# A minibinder for the DUF4377 domain-containing protein of Neisseria animaloris

Target sequence: MNIFHKLTCLLTVAAGACTVSPASSDIYWVSGTKAECSAGAGKMMCLRVSKHPDLQQADWQYFYAPIKGFVFEEGILKKIEVRKTELVPETVPADASSIRYTLVRELEKRPDNPELYR

Starting binder: GPPSSPEELEDRIYDTYMSVRRKLMAGEDPSPEDIEFFRNHYQGWQEDQYKPIADVFMEYLKSR

Nothing was measured in the laboratory; every structure and every effect on binding was predicted by a model.

## The first helix and its surroundings

Following M25→K in the binder's first helix, the complex showed impaired predicted binding. Methionine had rested against target A39 and Y64, a largely nonpolar patch that may have been unsuited to a charged lysine. The candidate could not be placed reliably, and the starting design remained the template.

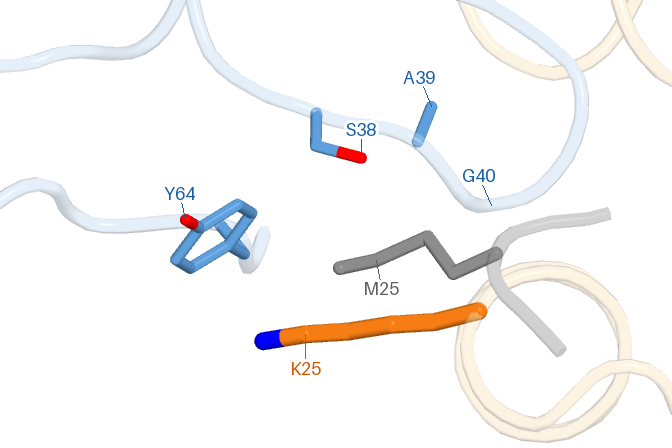
M25→K near target S38, A39, G40 and Y64, with the old side chain gray, the new one orange and target residues blue. Throughout, dashed lines are the polar contacts of just the one model drawn; the text goes by what most predictions agree on, which may be fewer bonds.

For Y17→F, also in the first helix, the predicted verdict was an impaired binder. Tyrosine had lain against target P66, and removing only its hydroxyl left the binding position uncertain. The ring alone seemed insufficient, although the template showed no hydrogen bond to the target that would explain this.

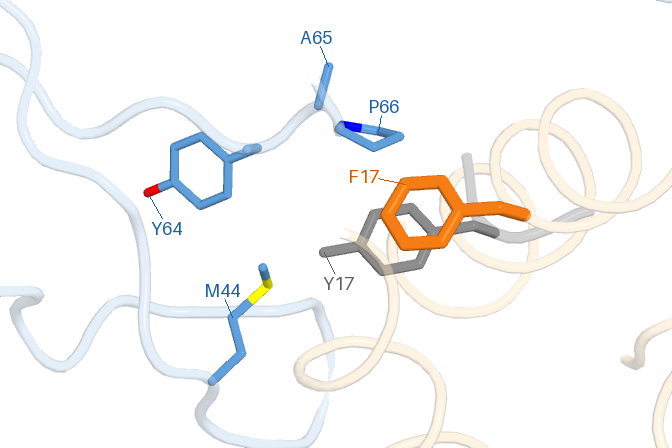
Y17→F beside target M44, Y64, A65 and P66.

The binder was next changed by R21→K and D48→S, and impairment was predicted. The helical arginine had leaned on target Y64, while the loop aspartate had formed a salt bridge with target K34. Lysine lacks arginine's flat guanidinium group and serine lacks a charge, so either could have caused the unreliable placement.

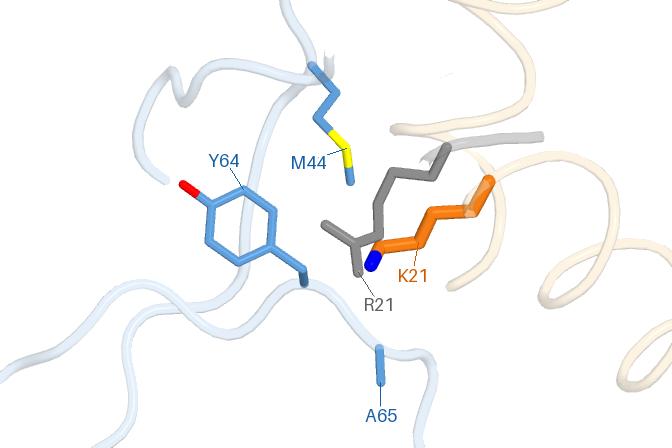
R21→K near target M44, Y64 and A65.

According to the prediction, the L24→A candidate bound worse than the template. This first-helix leucine had only grazed target G40 and A41. Alanine presumably fell short of that loop altogether, and no dependable arrangement emerged.

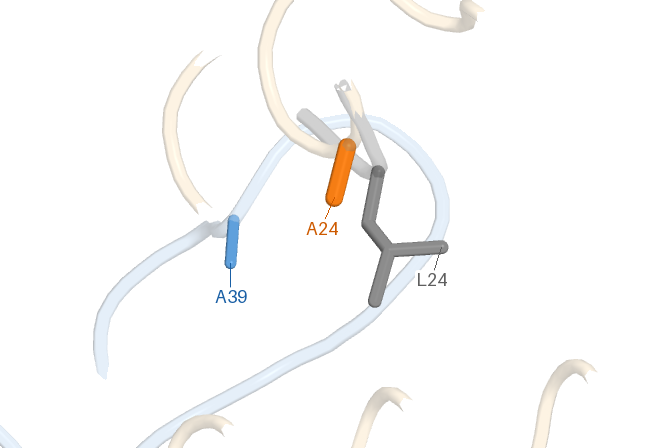
L24→A near target A39.

Following Y17→L, modelled binding was impaired and the binder's position was unresolved. Leucine kept a hydrophobic group at this site, but probably could not reproduce the fit of tyrosine against target P66.

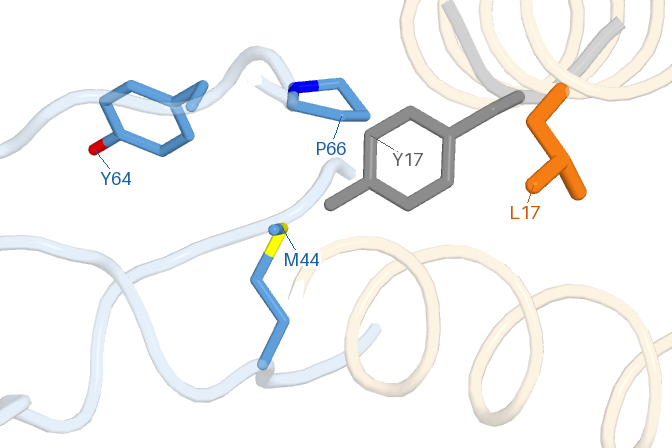
Y17→L beside target M44, Y64 and P66.

The candidate combining D11→N and M25→F was judged an impaired binder in the model. The first replacement removed a charge that had paired with target K68 and R100; the second put a rigid ring where flexible methionine had met target A39 and Y64. The complex was poorly defined, and the two effects could not be separated.

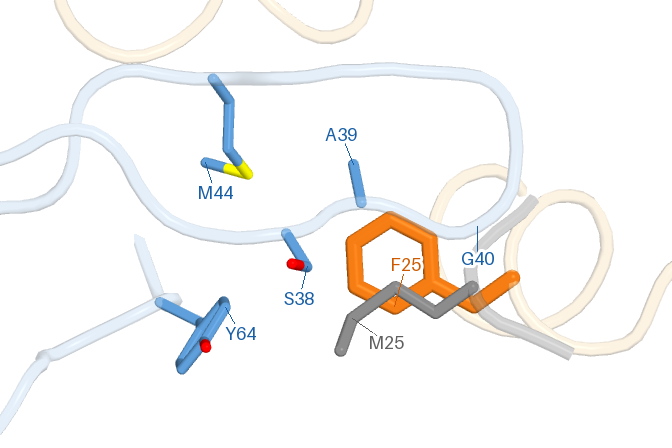
M25→F among target S38, A39, G40, M44 and Y64.

## Around target G40, A41 and M44

The binder was changed by P52→I in its third helix, with predicted impairment. Proline had sat against target M44, and the new candidate found no reliable position. Since isoleucine is also nonpolar, proline's compact shape or its restraint on the backbone may have mattered.

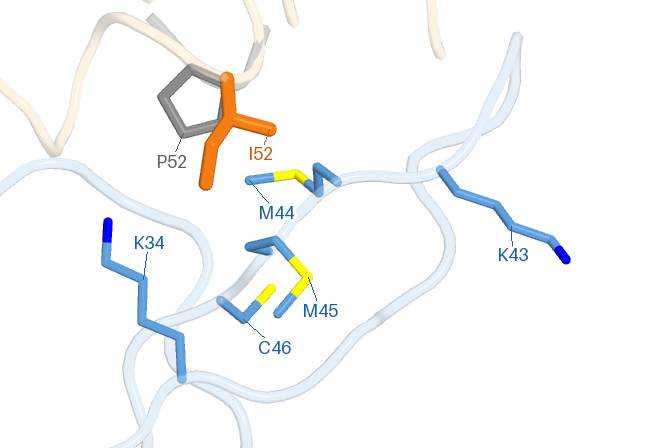
P52→I near target K34, K43, M44 and M45.

The L24→F candidate was predicted to bind far better than the template, and replaced it. Where leucine had brushed target G40 and A41, phenylalanine settled against both, and binder V56 gained contact with target A41. Such small residues leave the backbone exposed, plausibly offering a good surface for a flat ring. The need for reach would also account for the earlier alanine result.

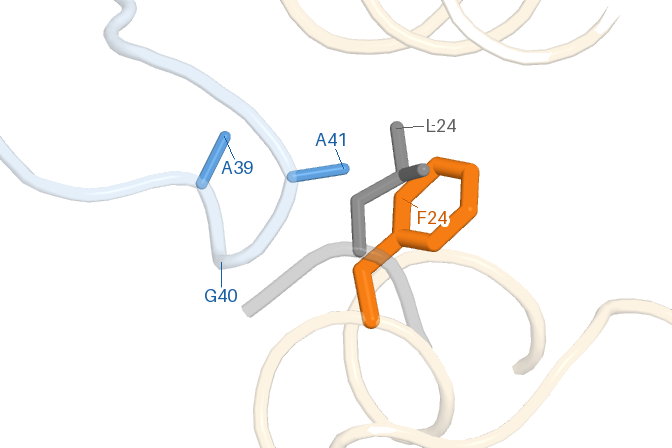
L24→F against target A39, G40 and A41.

## The first helix along target P66, K68 and R100

Following Y14→W and F24→Y, the complex showed severely impaired predicted binding and no trustworthy geometry. Binder Y14 had hydrogen-bonded to the backbone of target P66 and Y101 while contacting P66, K68 and R100. Tryptophan might have crowded that site, or the added hydroxyl at position 24 might have fitted poorly by target G40 and A41.

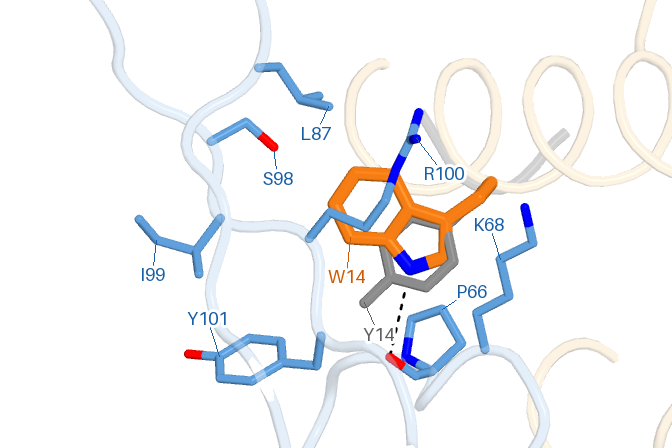
Y14→W among target P66, K68, I99, R100 and Y101.

For E10→W, the computed verdict was a greatly impaired binder that could not be positioned with confidence. Glutamate had lain alongside target K68. A bulky, neutral indole was perhaps a poor substitute for a flexible acid in this positively charged region.

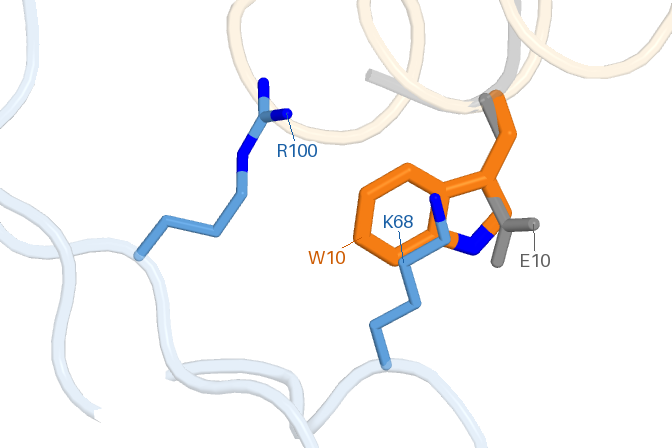
E10→W near target K68 and R100.

The binder was then changed by Y14→L alone, and a large impairment was predicted. Leucine could supply neither the hydrogen bonding to the backbone of target P66 and Y101 nor the broad aromatic face. The loss of a defined complex suggested that this tyrosine was an anchor.

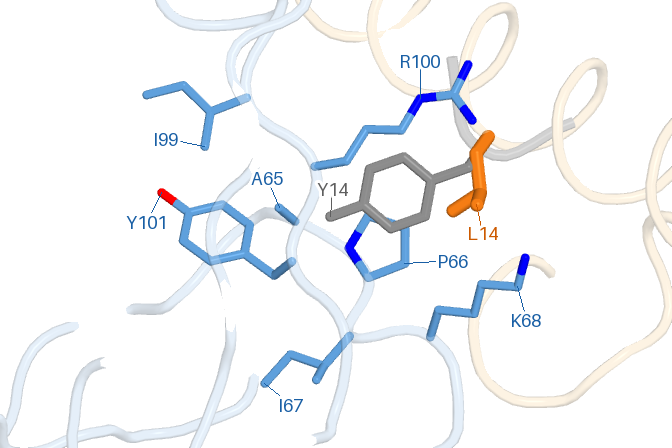
Y14→L among target P66, I67, K68, R100 and Y101.

According to the prediction, the candidate carrying E10→Q and Y17→M bound far worse than the template. It lacked both the negative charge beside target K68 and the ring against target P66. Its placement was doubtful, and this pairing could not show what each replacement had cost.

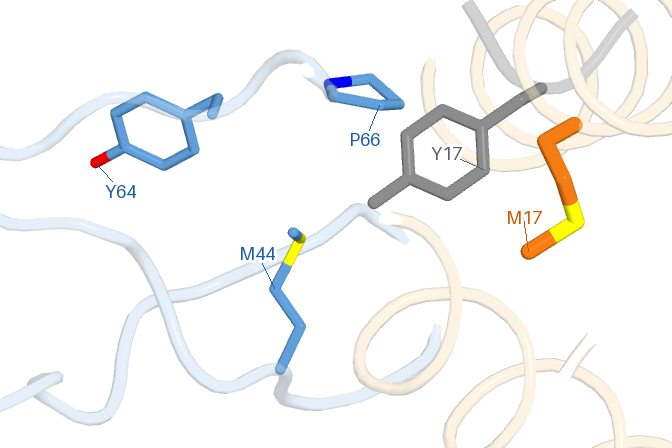
Y17→M beside target M44, Y64 and P66.

## The binder's loop and the helices on either side

Following Q49→S in the binder's loop, predicted binding was impaired. Serine retained glutamine's contact with target P66 and added a hydrogen bond to the backbone of target I67, while binder Y17 and D48 bonded to the backbone of target Y64 and F72, respectively. However, binder F24 lost touch with target G40, and binder M25 with target S38. The new polar contacts apparently did not compensate for the lost packing.

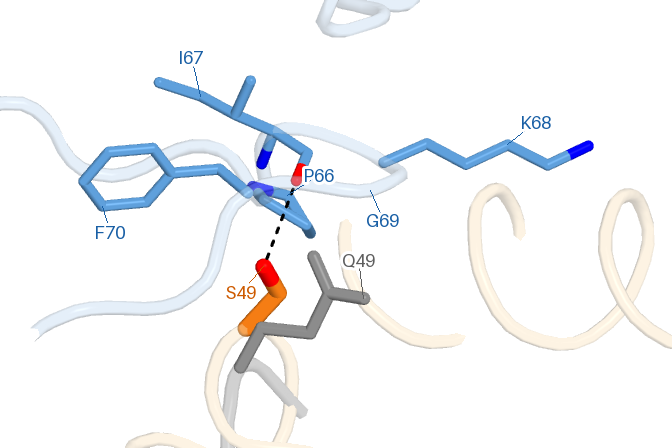
Q49→S beside target P66, I67, K68, G69 and F70.

For Y17→R, the modelled verdict was a severely impaired binder with no credible placement. Arginine offered length and hydrogen-bond donors, but its charge probably suited the nonpolar ring of target P66 less well than tyrosine had.

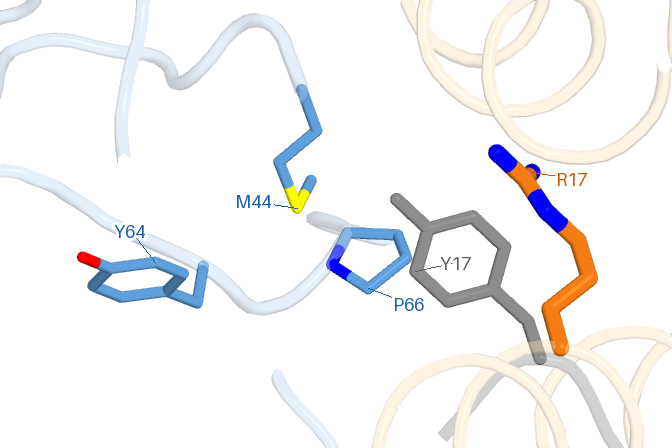
Y17→R beside target M44, Y64 and P66.

The binder was changed by I53→L in the third helix, and the predicted enhancement made this candidate the template. Both isomers contacted target M44. Elsewhere, binder R22 gained a hydrogen bond to target S98 and binder Q49 one to the backbone of target I67, while binder M25 left target S38. Leucine, which branches farther from the backbone and favors helices, may have let the binder seat itself better.

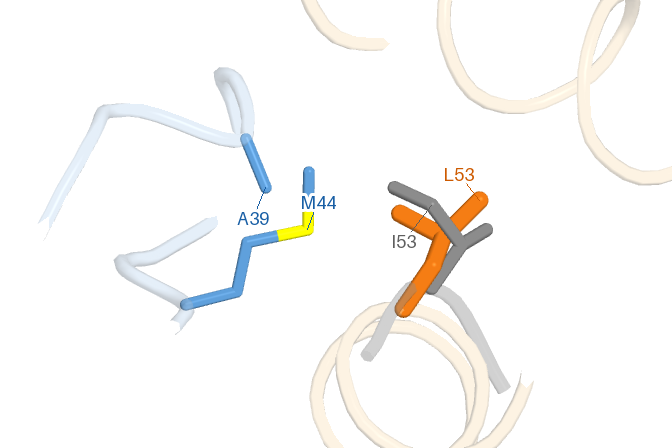
I53→L near target A39 and M44.

The E59→A candidate was predicted to bind about as well as the template, and was not carried forward. Neither side chain at this third-helix position engaged the target consistently, which likely explained the indifference.

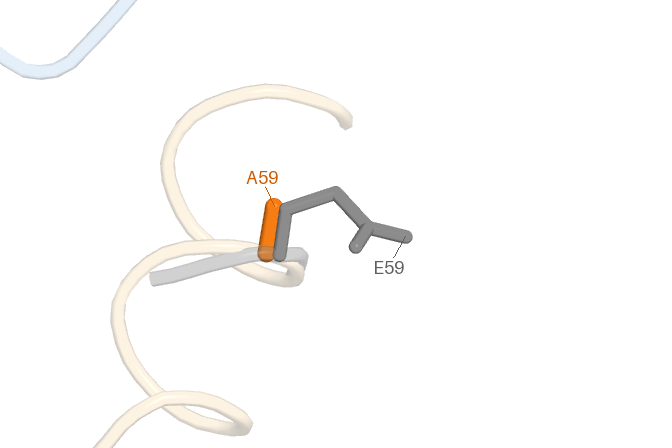
E59→A, with no target residue close enough to be drawn.

Following Y14→V and L53→Y, the complex showed greatly impaired predicted binding and an uncertain structure. Valine could not replace tyrosine's hydrogen bonding to the backbone of target P66 and Y101, and the new ring at position 53 may have crowded target M44. Given the Y14→L result, the first replacement might have sufficed, but neither was tested alone.

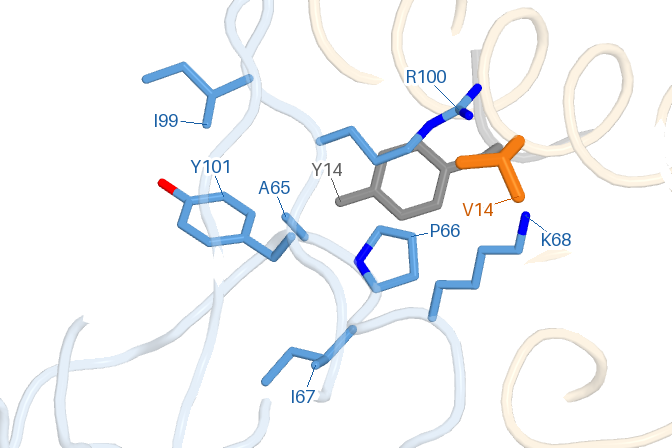
Y14→V among target P66, I67, K68, R100 and Y101.

For Y17→M on its own, the predicted verdict was a greatly impaired binder. Methionine did not maintain tyrosine's contact with target P66. The salt bridges from binder E7 to target K68 and from binder D48 to target K34 also disappeared, as did the hydrogen bond from binder Q49 to the backbone of target I67. Tyrosine therefore seemed to steady the interface well beyond its own site.

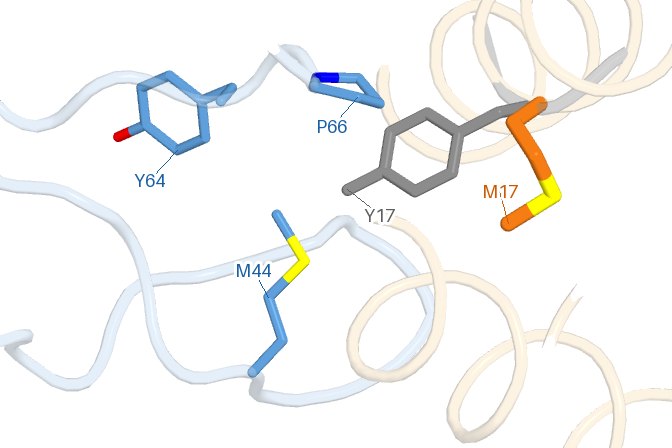
Y17→M near target M44, Y64 and P66.

The binder's loop was changed by E47→S and Q49→N, and enhancement was predicted, so both replacements entered the template. Position 47 had no persistent target contact before or after. At position 49, asparagine kept the contact with target P66 and the hydrogen bond to the backbone of target I67, and added one to the backbone of target F70, although binder R22 lost its bond to target S98. The shorter amide plausibly matched this stretch of backbone better, but its contribution was not isolated.

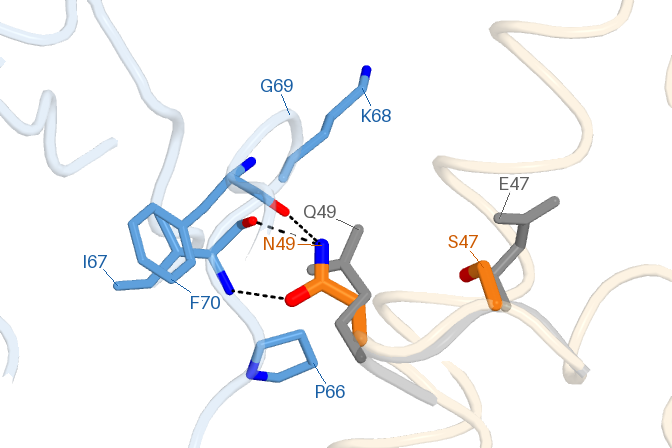
Q49→N and E47→S, shown with target P66, I67, K68, G69 and F70.

## The interface as a whole

The best design carried L24→F, E47→S, Q49→N and I53→L. It was predicted to bind far better than the starting design, with a confidently modelled interface.

Final binder: GPPSSPEELEDRIYDTYMSVRRKFMAGEDPSPEDIEFFRNHYQGWQSDNYKPLADVFMEYLKSR

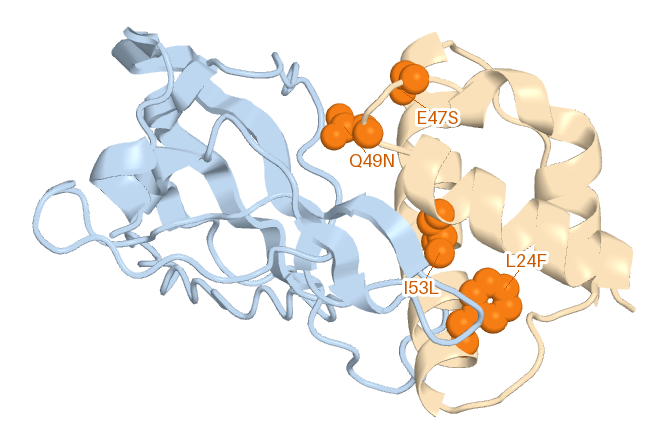
The final complex, with the target pale blue, the binder pale orange and the side chains that differ from the start as orange spheres.

The predictions favored tyrosine at binder positions 14 and 17, both against target P66, with Y14 also hydrogen-bonding to the target backbone. They favored phenylalanine at position 24 over target G40 and A41, methionine at 25 beside target A39, and proline at 52 and leucine at 53 against target M44. In the binder's loop, the preferred combination was serine at 47 with asparagine at 49, whose short amide faced the backbone of target I67 and F70. The best model also kept the acidic binder residues E7, E10, D11 and D15 opposite target K68 and R100, and binder R21 against target Y64, although the evidence for these individual choices was thinner.

The predictions argued against replacing either tyrosine, even with phenylalanine at 17, and against tryptophan at 10, alanine at 24, lysine at 25 and isoleucine at 52. Serine at 49 cautioned against pursuing hydrogen bonds at the expense of packing around target S38 and G40.